Client: My target is an SCP domain-containing protein from Flavobacteriaceae, possibly one domain of it. What is the site like?

Target sequence: MKTSLIKYFCAFVLLCTVFSCSKDDDNNTITETPSEVSITDEILKLVNEYRQTKGLEALAKNTTAEQLAADHTRYMISKGNINHDNFDTKFDTLREKENATGMAENVASFYPDARSVVDGWINSEGHRKNIEGNYTHTGIAAIKDESGRYYYTQIFYR

Starting 87-residue minibinder: MKKKLKIIMPKANSADDGSTALMFEAPGGLRVRLAQDDKNIEITIVMSDGSDEDDLEALLEEIYKKLSPEDAAKAKAKVEEALKKLQ

Predicted structure:
């Protein structure tokens, strides 16, 4: 008995229609320059937006977790693969410095931007459940390898 | 004196791409770790003479919530069997 497989393509069409009516004036008005958002700040924003849709509290940045994420990301680049090596040592640091009682870690590579890596994590049950976890703080790193490709680490703790 | 228990079991469905890790700790040197990849679930329990059984149960329930219902039920059975052998 032959079963027909139907492939479903979910094409996400980003429709960006910007209607801007701005008036230049020369009456000494101070013009604000927009600040660029770092990729890690954008990842945090997207993760916290997702958590809000689930009724979860926003994660706060933590410098210790950020440093651990950055160190691990550089380590993964040196190894040429993603991994969770030294997980217990990272937890021990968070326990000692931040009194953490729980930790989780999401890793990824080769996603080109914040949206794509966050969507990748959310579409993976294990990574999504870490994002939905009962955590209070997070640290994120996004670092390019020599080929210009990103490696990512997000550490969650409570 | 610390005791360490490690349980490795296959996932019912290998749907995830990649791997995850998480850990929870309670007083008395009690620690429970969950690691997953696309094929396997690994649960590690470290406990000492100061570990509280109610704390262990609470940490394990947090772990089971991270698993599918089918995998959670199998993991719970394996953990309970292994804990009995330690006693």
């Amino acid at each position: 008995m032959k079963t027909s497989l139907i492939k479903y393509f979910c094409a996400f069409v980003l429709l960006c229609t910007v209607f801007s009516c701005s008036k230049d004036d020369d009456n000494n008005t101070i013009t604000e320059t927009p600040s660029e958002v770092s990729i890690t700040d954008e990842i945090l924003k997207l993760v916290n937006e997702y958590r809000q849709t689930k009724g979860l509290e926003a994660l706060a940045k933590n410098t210790t977790a950020e440093q651990l994420a950055a160190d691990h990301t550089r380590y993964m680049i040196s190894k040429g693969n993603i991994n969770h090596d030294n997980f217990d040592t990272k937890f021990d640091t968070l326990r000692e410095k931040e009194n953490a009682t729980g930790m989780a870690e999401n890793v990824a590579s080769f996603y080109p931007d914040a949206r794509s890596v966050v969507d990748g994590w959310i579409n993976s049950e294990g990574h999504r459940k870490n994002i939905e976890g009962n955590y209070t703080h997070t640290g994120i790193a996004a670092i390019k390898d020599e080929s210009g490709r990103y490696y990512y680490t997000q550490i969650f703790y409570r | 004196m610390k005791k360490k228990l490690k349980i490795i079991m296959p996932k019912a469905n290998s749907a995830d791409d990649g791997s995850t890790a998480l850990m929870f700790e309670a007083p008395g040197g009690l620690r429970v770790r969950l690691a997953q990849d696309d094929k396997n679930i690994e649960i590690t329990i470290v406990m000492s003479d100061g570990s509280d059984e109610d704390d262990l149960e609470a940490l394990l329930e947090e772990i089971y919530k991270k698993l599918s219902p089918e995998d959670a039920a199998k993991a719970k059975a394996k953990v309970e069997e292994a804990l009995k052998k330690l006693q």

Consultant: The site includes an exposed strand, Thr101 to Asn106, with helices carrying Phe87 to Arg95 and Glu125 to Asn130 nearby. The binder's second strand pairs with that strand through backbone hydrogen bonds. All structures and binding effects here are inferred by computation, not observed.

Client: What does the binder variant p.Met23Arg/p.Phe24Tyr/p.Glu25Gln do?

Consultant: It ranks far worse than the start, with no reliable bound model. Binder Met23 originally lies against target Phe87 and Phe91, Phe24 against Tyr135 and Arg158, and Glu25 pairs with Arg95. Putting charge among aromatic rings and removing a salt bridge could both hurt.

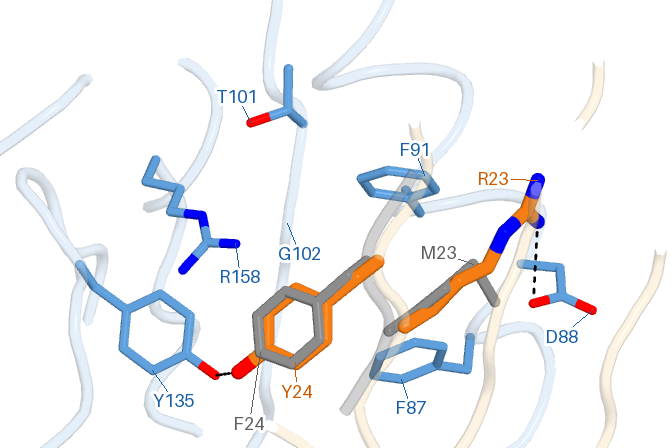
Mutations p.Met23Arg/p.Phe24Tyr near target Phe87, Phe91 and Tyr135, with old side chains gray, new ones orange and target residues blue. Only one of the repeated predictions is pictured each time, with dashes for its possible hydrogen bonds; the text counts only contacts that most of the models share.

Client: And p.Arg31Lys?

Consultant: It is expected to reduce affinity. Lysine loses arginine's salt bridge to target Asp92 and its contact with Phe91, yet stays near the like-charged Arg95. Positive charge alone seems insufficient.

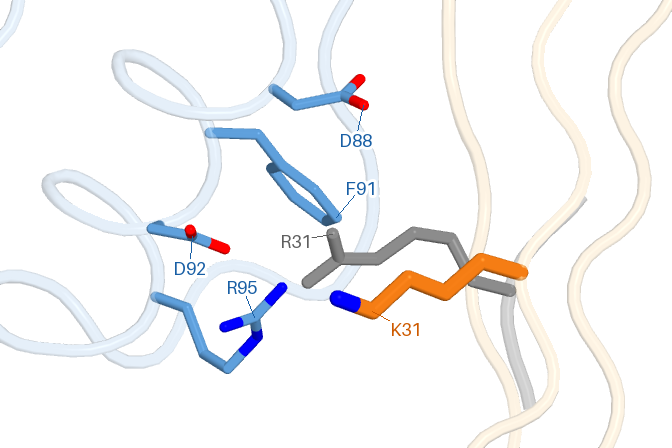
Mutation p.Arg31Lys beside target Phe91, Asp92 and Arg95.

Client: What about p.Asp16Glu/p.Ser19Gly/p.Leu22Arg?

Consultant: It is a much poorer predicted binder, and its placement is uncertain. Glycine removes the hydroxyl that bonds to target His84, while arginine puts a long, charged chain where leucine meets Ala104. Either could be responsible; binder Asp16 has no stable contact to lose.

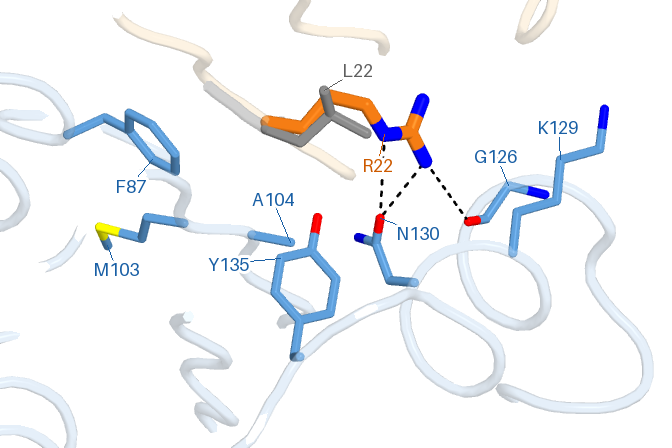
Mutation p.Leu22Arg near target Ala104, Lys129 and Asn130.

Client: How does p.Leu22Tyr/p.Arg31His fare?

Consultant: It underperforms badly in silico, yielding no trustworthy complex. Tyrosine may crowd target Ala104, and histidine is probably too short and too weakly charged to replace arginine at Asp92.

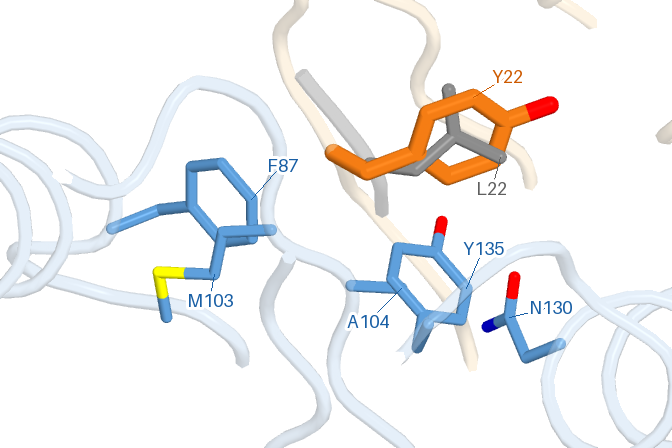
Mutation p.Leu22Tyr near target Ala104, Asn130 and Tyr135.

Client: And p.Asp16Tyr/p.Arg33Tyr?

Consultant: That ranks worse. Binder Tyr16 reaches target Asn123 and Ser124, and Tyr33 meets Phe87, but the salt bridge from position 33 to Asp88 disappears. The added packing apparently fails to compensate.

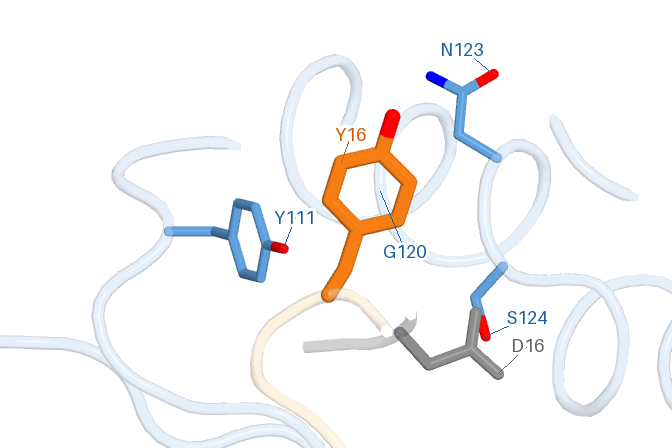
Mutation p.Asp16Tyr near target Asn123 and Ser124, with the old binder overlaid on the new pose.

Client: What of p.Asp16Tyr/p.Gly18His?

Consultant: It is expected to hurt greatly, and no dependable pose emerges. Binder Gly18 only grazes target His127. Since Tyr16 is accommodated in the previous variant, I suspect histidine crowds or distorts the loop.

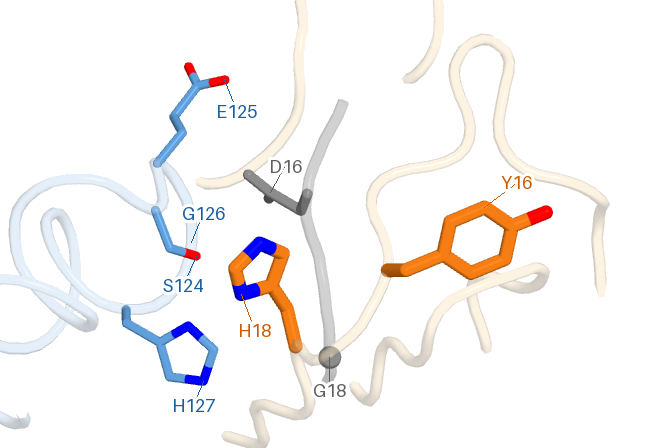
Mutations p.Asp16Tyr/p.Gly18His near target Ser124 and His127.

Client: How about p.Lys65Asp/p.Lys66Tyr?

Consultant: It ranks far better and becomes the incumbent, the design to beat and build on. Both lysines merely brush the target. Now binder Asp65 makes a backbone hydrogen bond to target Lys129, while Tyr66 rests against Lys129 and hydrogen-bonds to Tyr135. Removing positive charge near Lys129 may also help, though the two mutations' shares are unknown.

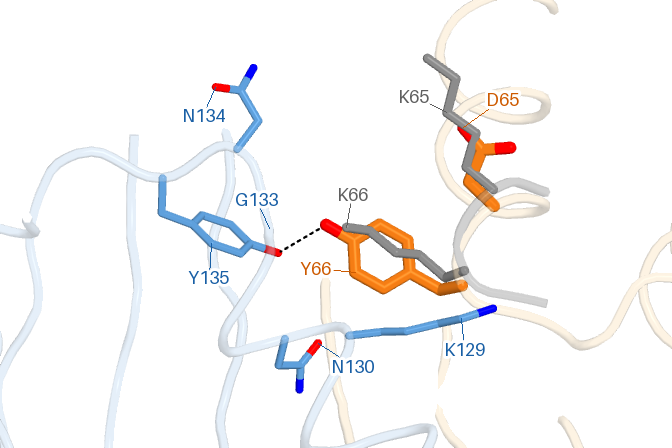
Mutations p.Lys65Asp/p.Lys66Tyr beside target Lys129 and Tyr135.

Client: What does p.Leu22Asn do on that background?

Consultant: Predicted affinity is essentially unchanged, so leucine stays. Asparagine exchanges packing on target Ala104 for hydrogen bonds to Asn130 and Tyr135, apparently an even trade for a similarly sized residue.

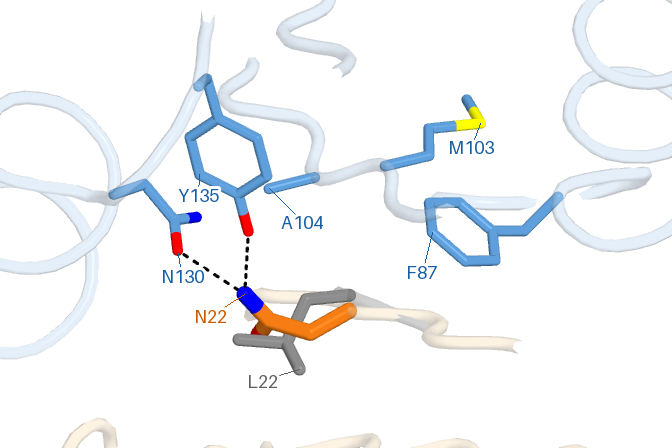
Mutation p.Leu22Asn near target Ala104, Asn130 and Tyr135.

Client: And p.Ser19Asp/p.Phe24Ser?

Consultant: It is a poorer predicted binder. Binder Asp19 keeps only a backbone bond to target His84, losing His127. Ser24 hydrogen-bonds to Arg158 but gives up the ring's packing, and binder Tyr66 switches from target Tyr135 to Asn130. Either mutation could carry the cost.

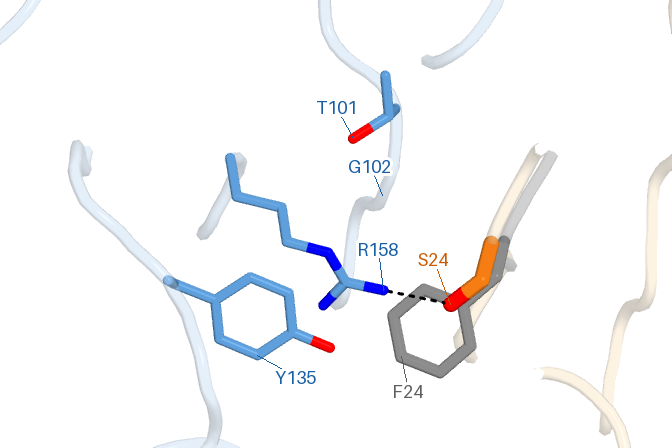
Mutation p.Phe24Ser near target Gly102, Tyr135 and Arg158.

Client: What about p.Ser19Gln/p.Ala21Thr?

Consultant: It ranks level with the incumbent and is not kept. Binder Gln19 retains the backbone bonds to target His84 and His127, suggesting the serine hydroxyl is dispensable. Thr21 reproduces alanine's packing and its backbone pairing with target Glu105.

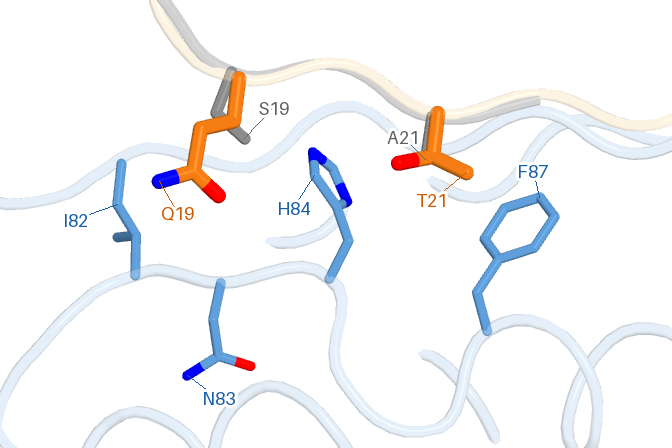
Mutations p.Ser19Gln/p.Ala21Thr beside target His84 and Phe87.

Client: And p.Thr20Val/p.Leu22Met?

Consultant: The pair is expected to hurt. Binder Val20 still meets target His84, Gly126 and His127, and Met22 still touches Ala104, so the contacts leave the decline unexplained.

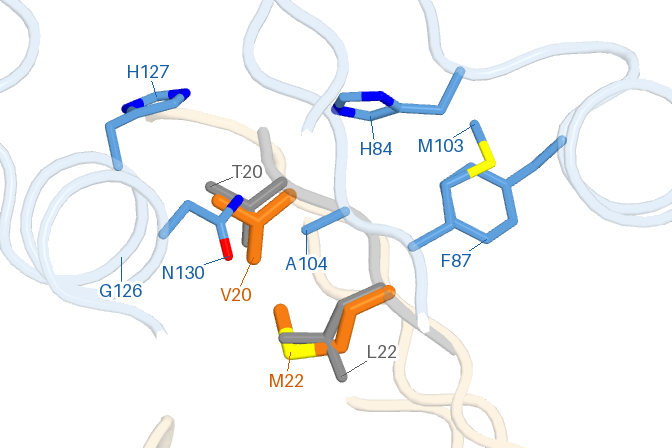
Mutations p.Thr20Val/p.Leu22Met near target Ala104, Gly126 and His127.

Client: What happens with p.Arg31Gly?

Consultant: It underperforms in silico. Without a side chain, the position loses target Phe91 and Asp92. Any relief from repulsion by Arg95 seems too small to offset that.

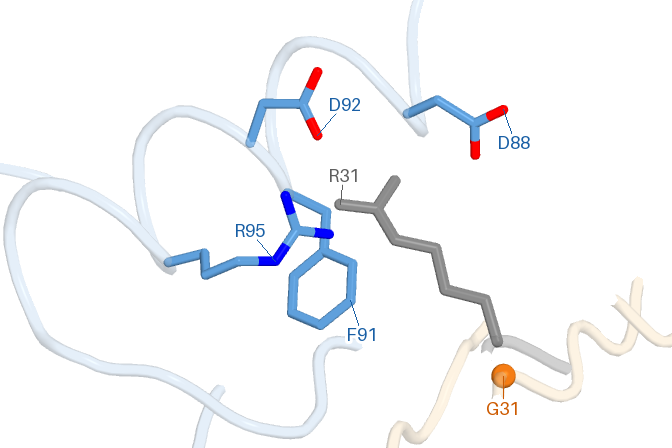
Mutation p.Arg31Gly near target Phe91, Asp92 and Arg95.

Client: And p.Arg31Phe?

Consultant: It ranks worse. The ring settles against target Arg95, and binder Glu25 gains packing, but the Phe91 contact and Asp92 salt bridge are gone. Arginine's flat, charged tip seems especially suited to serving both.

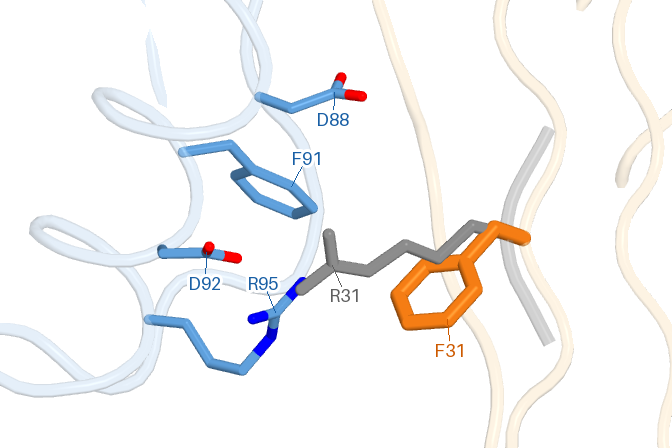
Mutation p.Arg31Phe beside target Phe91, Asp92 and Arg95.

Client: How does p.Leu22Tyr/p.Met23Glu do?

Consultant: It is expected to reduce affinity sharply, with no convincing docked arrangement. Glutamate would place a negative charge against target Phe87 and Phe91, near Asp88. Tyrosine may again be too bulky beside Ala104, though it never appears alone.

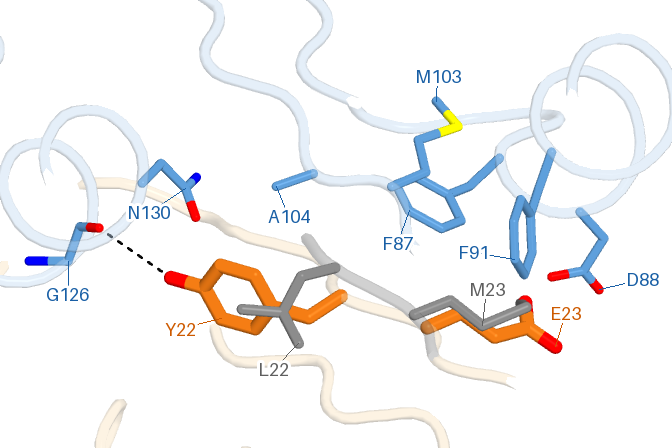
Mutations p.Leu22Tyr/p.Met23Glu near target Phe87, Phe91 and Ala104.

Client: What about p.Ala35Phe?

Consultant: It is expected to enhance affinity and becomes the incumbent. Alanine makes no lasting contact, whereas phenylalanine reaches target Phe87 from the binder's third strand, plausibly covering more nonpolar surface.

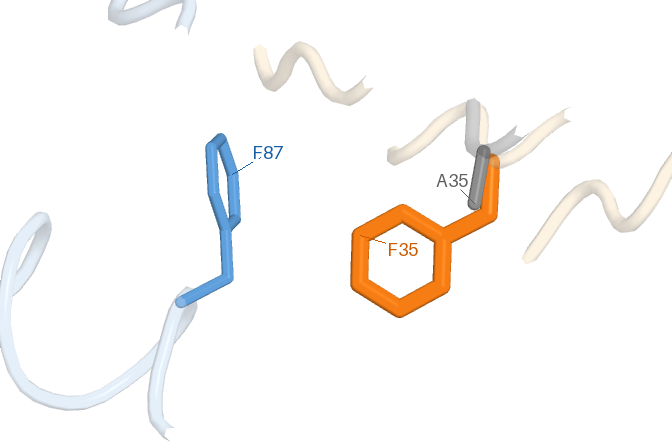
Mutation p.Ala35Phe beside target Phe87.

Client: And p.Met23Ile?

Consultant: It performs about equally in silico, so methionine stays. Isoleucine keeps target Phe87, Phe91 and the backbone bond to Met103, trading contact with Asp88 for packing on Met103. Either hydrophobic shape appears to fit.

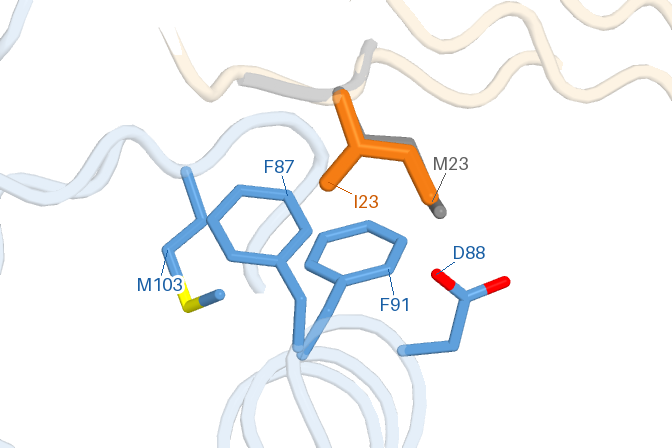
Mutation p.Met23Ile among target Phe87, Phe91 and Met103.

Client: How does p.Phe24Asp/p.Arg33Lys compare?

Consultant: It ranks far worse. Binder Asp24 forms a salt bridge with target Arg158 but loses the ring's packing, and binder Tyr66 again leaves Tyr135 for Asn130. Lys33 keeps the salt bridge to target Asp88 while shedding arginine's packing there and on Phe87.

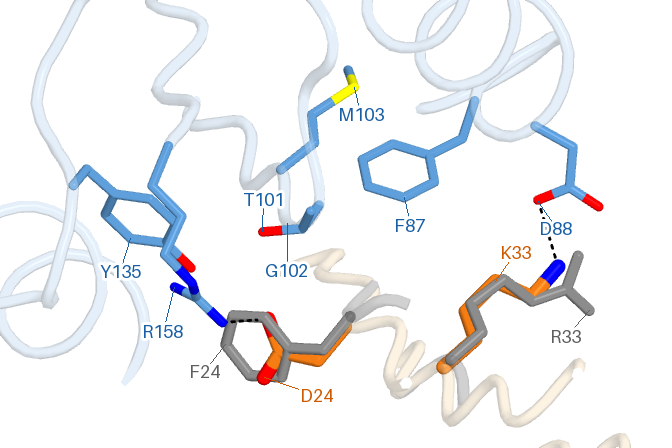
Mutations p.Phe24Asp/p.Arg33Lys near target Asp88, Tyr135 and Arg158.

Client: And p.Phe24Leu/p.Arg33Lys/p.Ile43Leu?

Consultant: It outperforms the incumbent in silico and replaces it. Binder Leu24 only skims target Thr101, Gly102 and Arg158, Lys33 holds Asp88, and Leu43, like isoleucine, has no stable target contact. Elsewhere, binder Asp17 gains backbone bonds to target Ser124 and His127, and Glu25 packs against Arg95, while Phe35 leaves Phe87 and touches His84. No single mutation can take the credit. Because both variants carry Lys33, aspartate at 24 is the likelier culprit in the previous one.

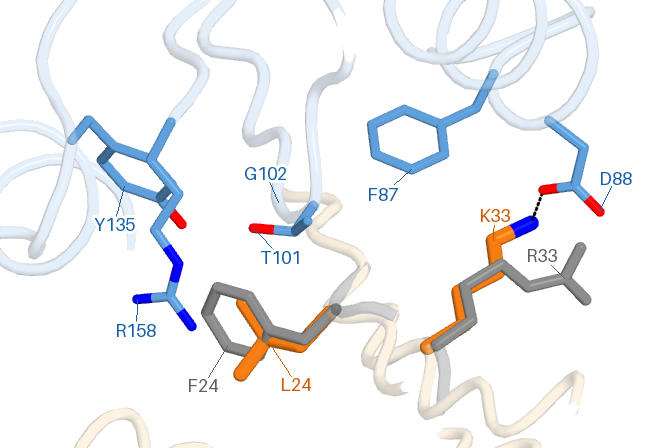
Mutations p.Phe24Leu/p.Arg33Lys near target Asp88, Gly102 and Arg158.

Client: Which design is best overall?

Consultant: That one, carrying p.Phe24Leu/p.Arg33Lys/p.Ala35Phe/p.Ile43Leu/p.Lys65Asp/p.Lys66Tyr. It is a far better predicted binder than the start, with a confidently modelled interface.

Final sequence: MKKKLKIIMPKANSADDGSTALMLEAPGGLRVKLFQDDKNIELTIVMSDGSDEDDLEALLEEIYDYLSPEDAAKAKAKVEEALKKLQ

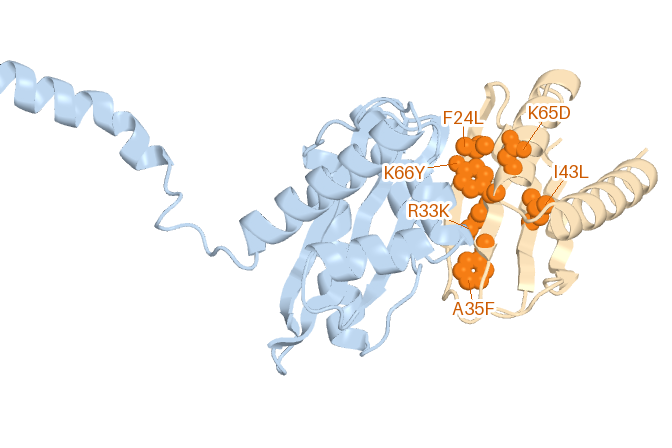
The whole final complex, with the target pale blue, the binder pale orange and side chains that differ from the start as orange spheres.

Client: So what does this target want from a binder?

Consultant: The predictions favor a strand whose positions 21, 23 and 25 pair with the backbone of target Glu105, Met103 and Thr101, preceded by a loop bonding to His84 and His127. They favor hydrophobic methionine or isoleucine at binder 23 against target Phe87 and Phe91, with phenylalanine at 35 nearby. Position 22 accepts leucine or asparagine, and 24 does best with a nonpolar side chain.

Around that core, the favored designs match the target's charges: binder Glu25 with Arg95, Arg31 with Asp92, lysine or arginine at 33 with Asp88, and Glu62 with Arg158. The largest predicted gain comes from binder Asp65 and Tyr66 together, beside target Lys129 and Tyr135.

The predictions argue most directly against replacing binder Arg31. More tentatively, since these come in combinations, they disfavor charge at 23, small polar residues at 24, tyrosine or arginine at 22, histidine at 18 and losing the positive charge at 33.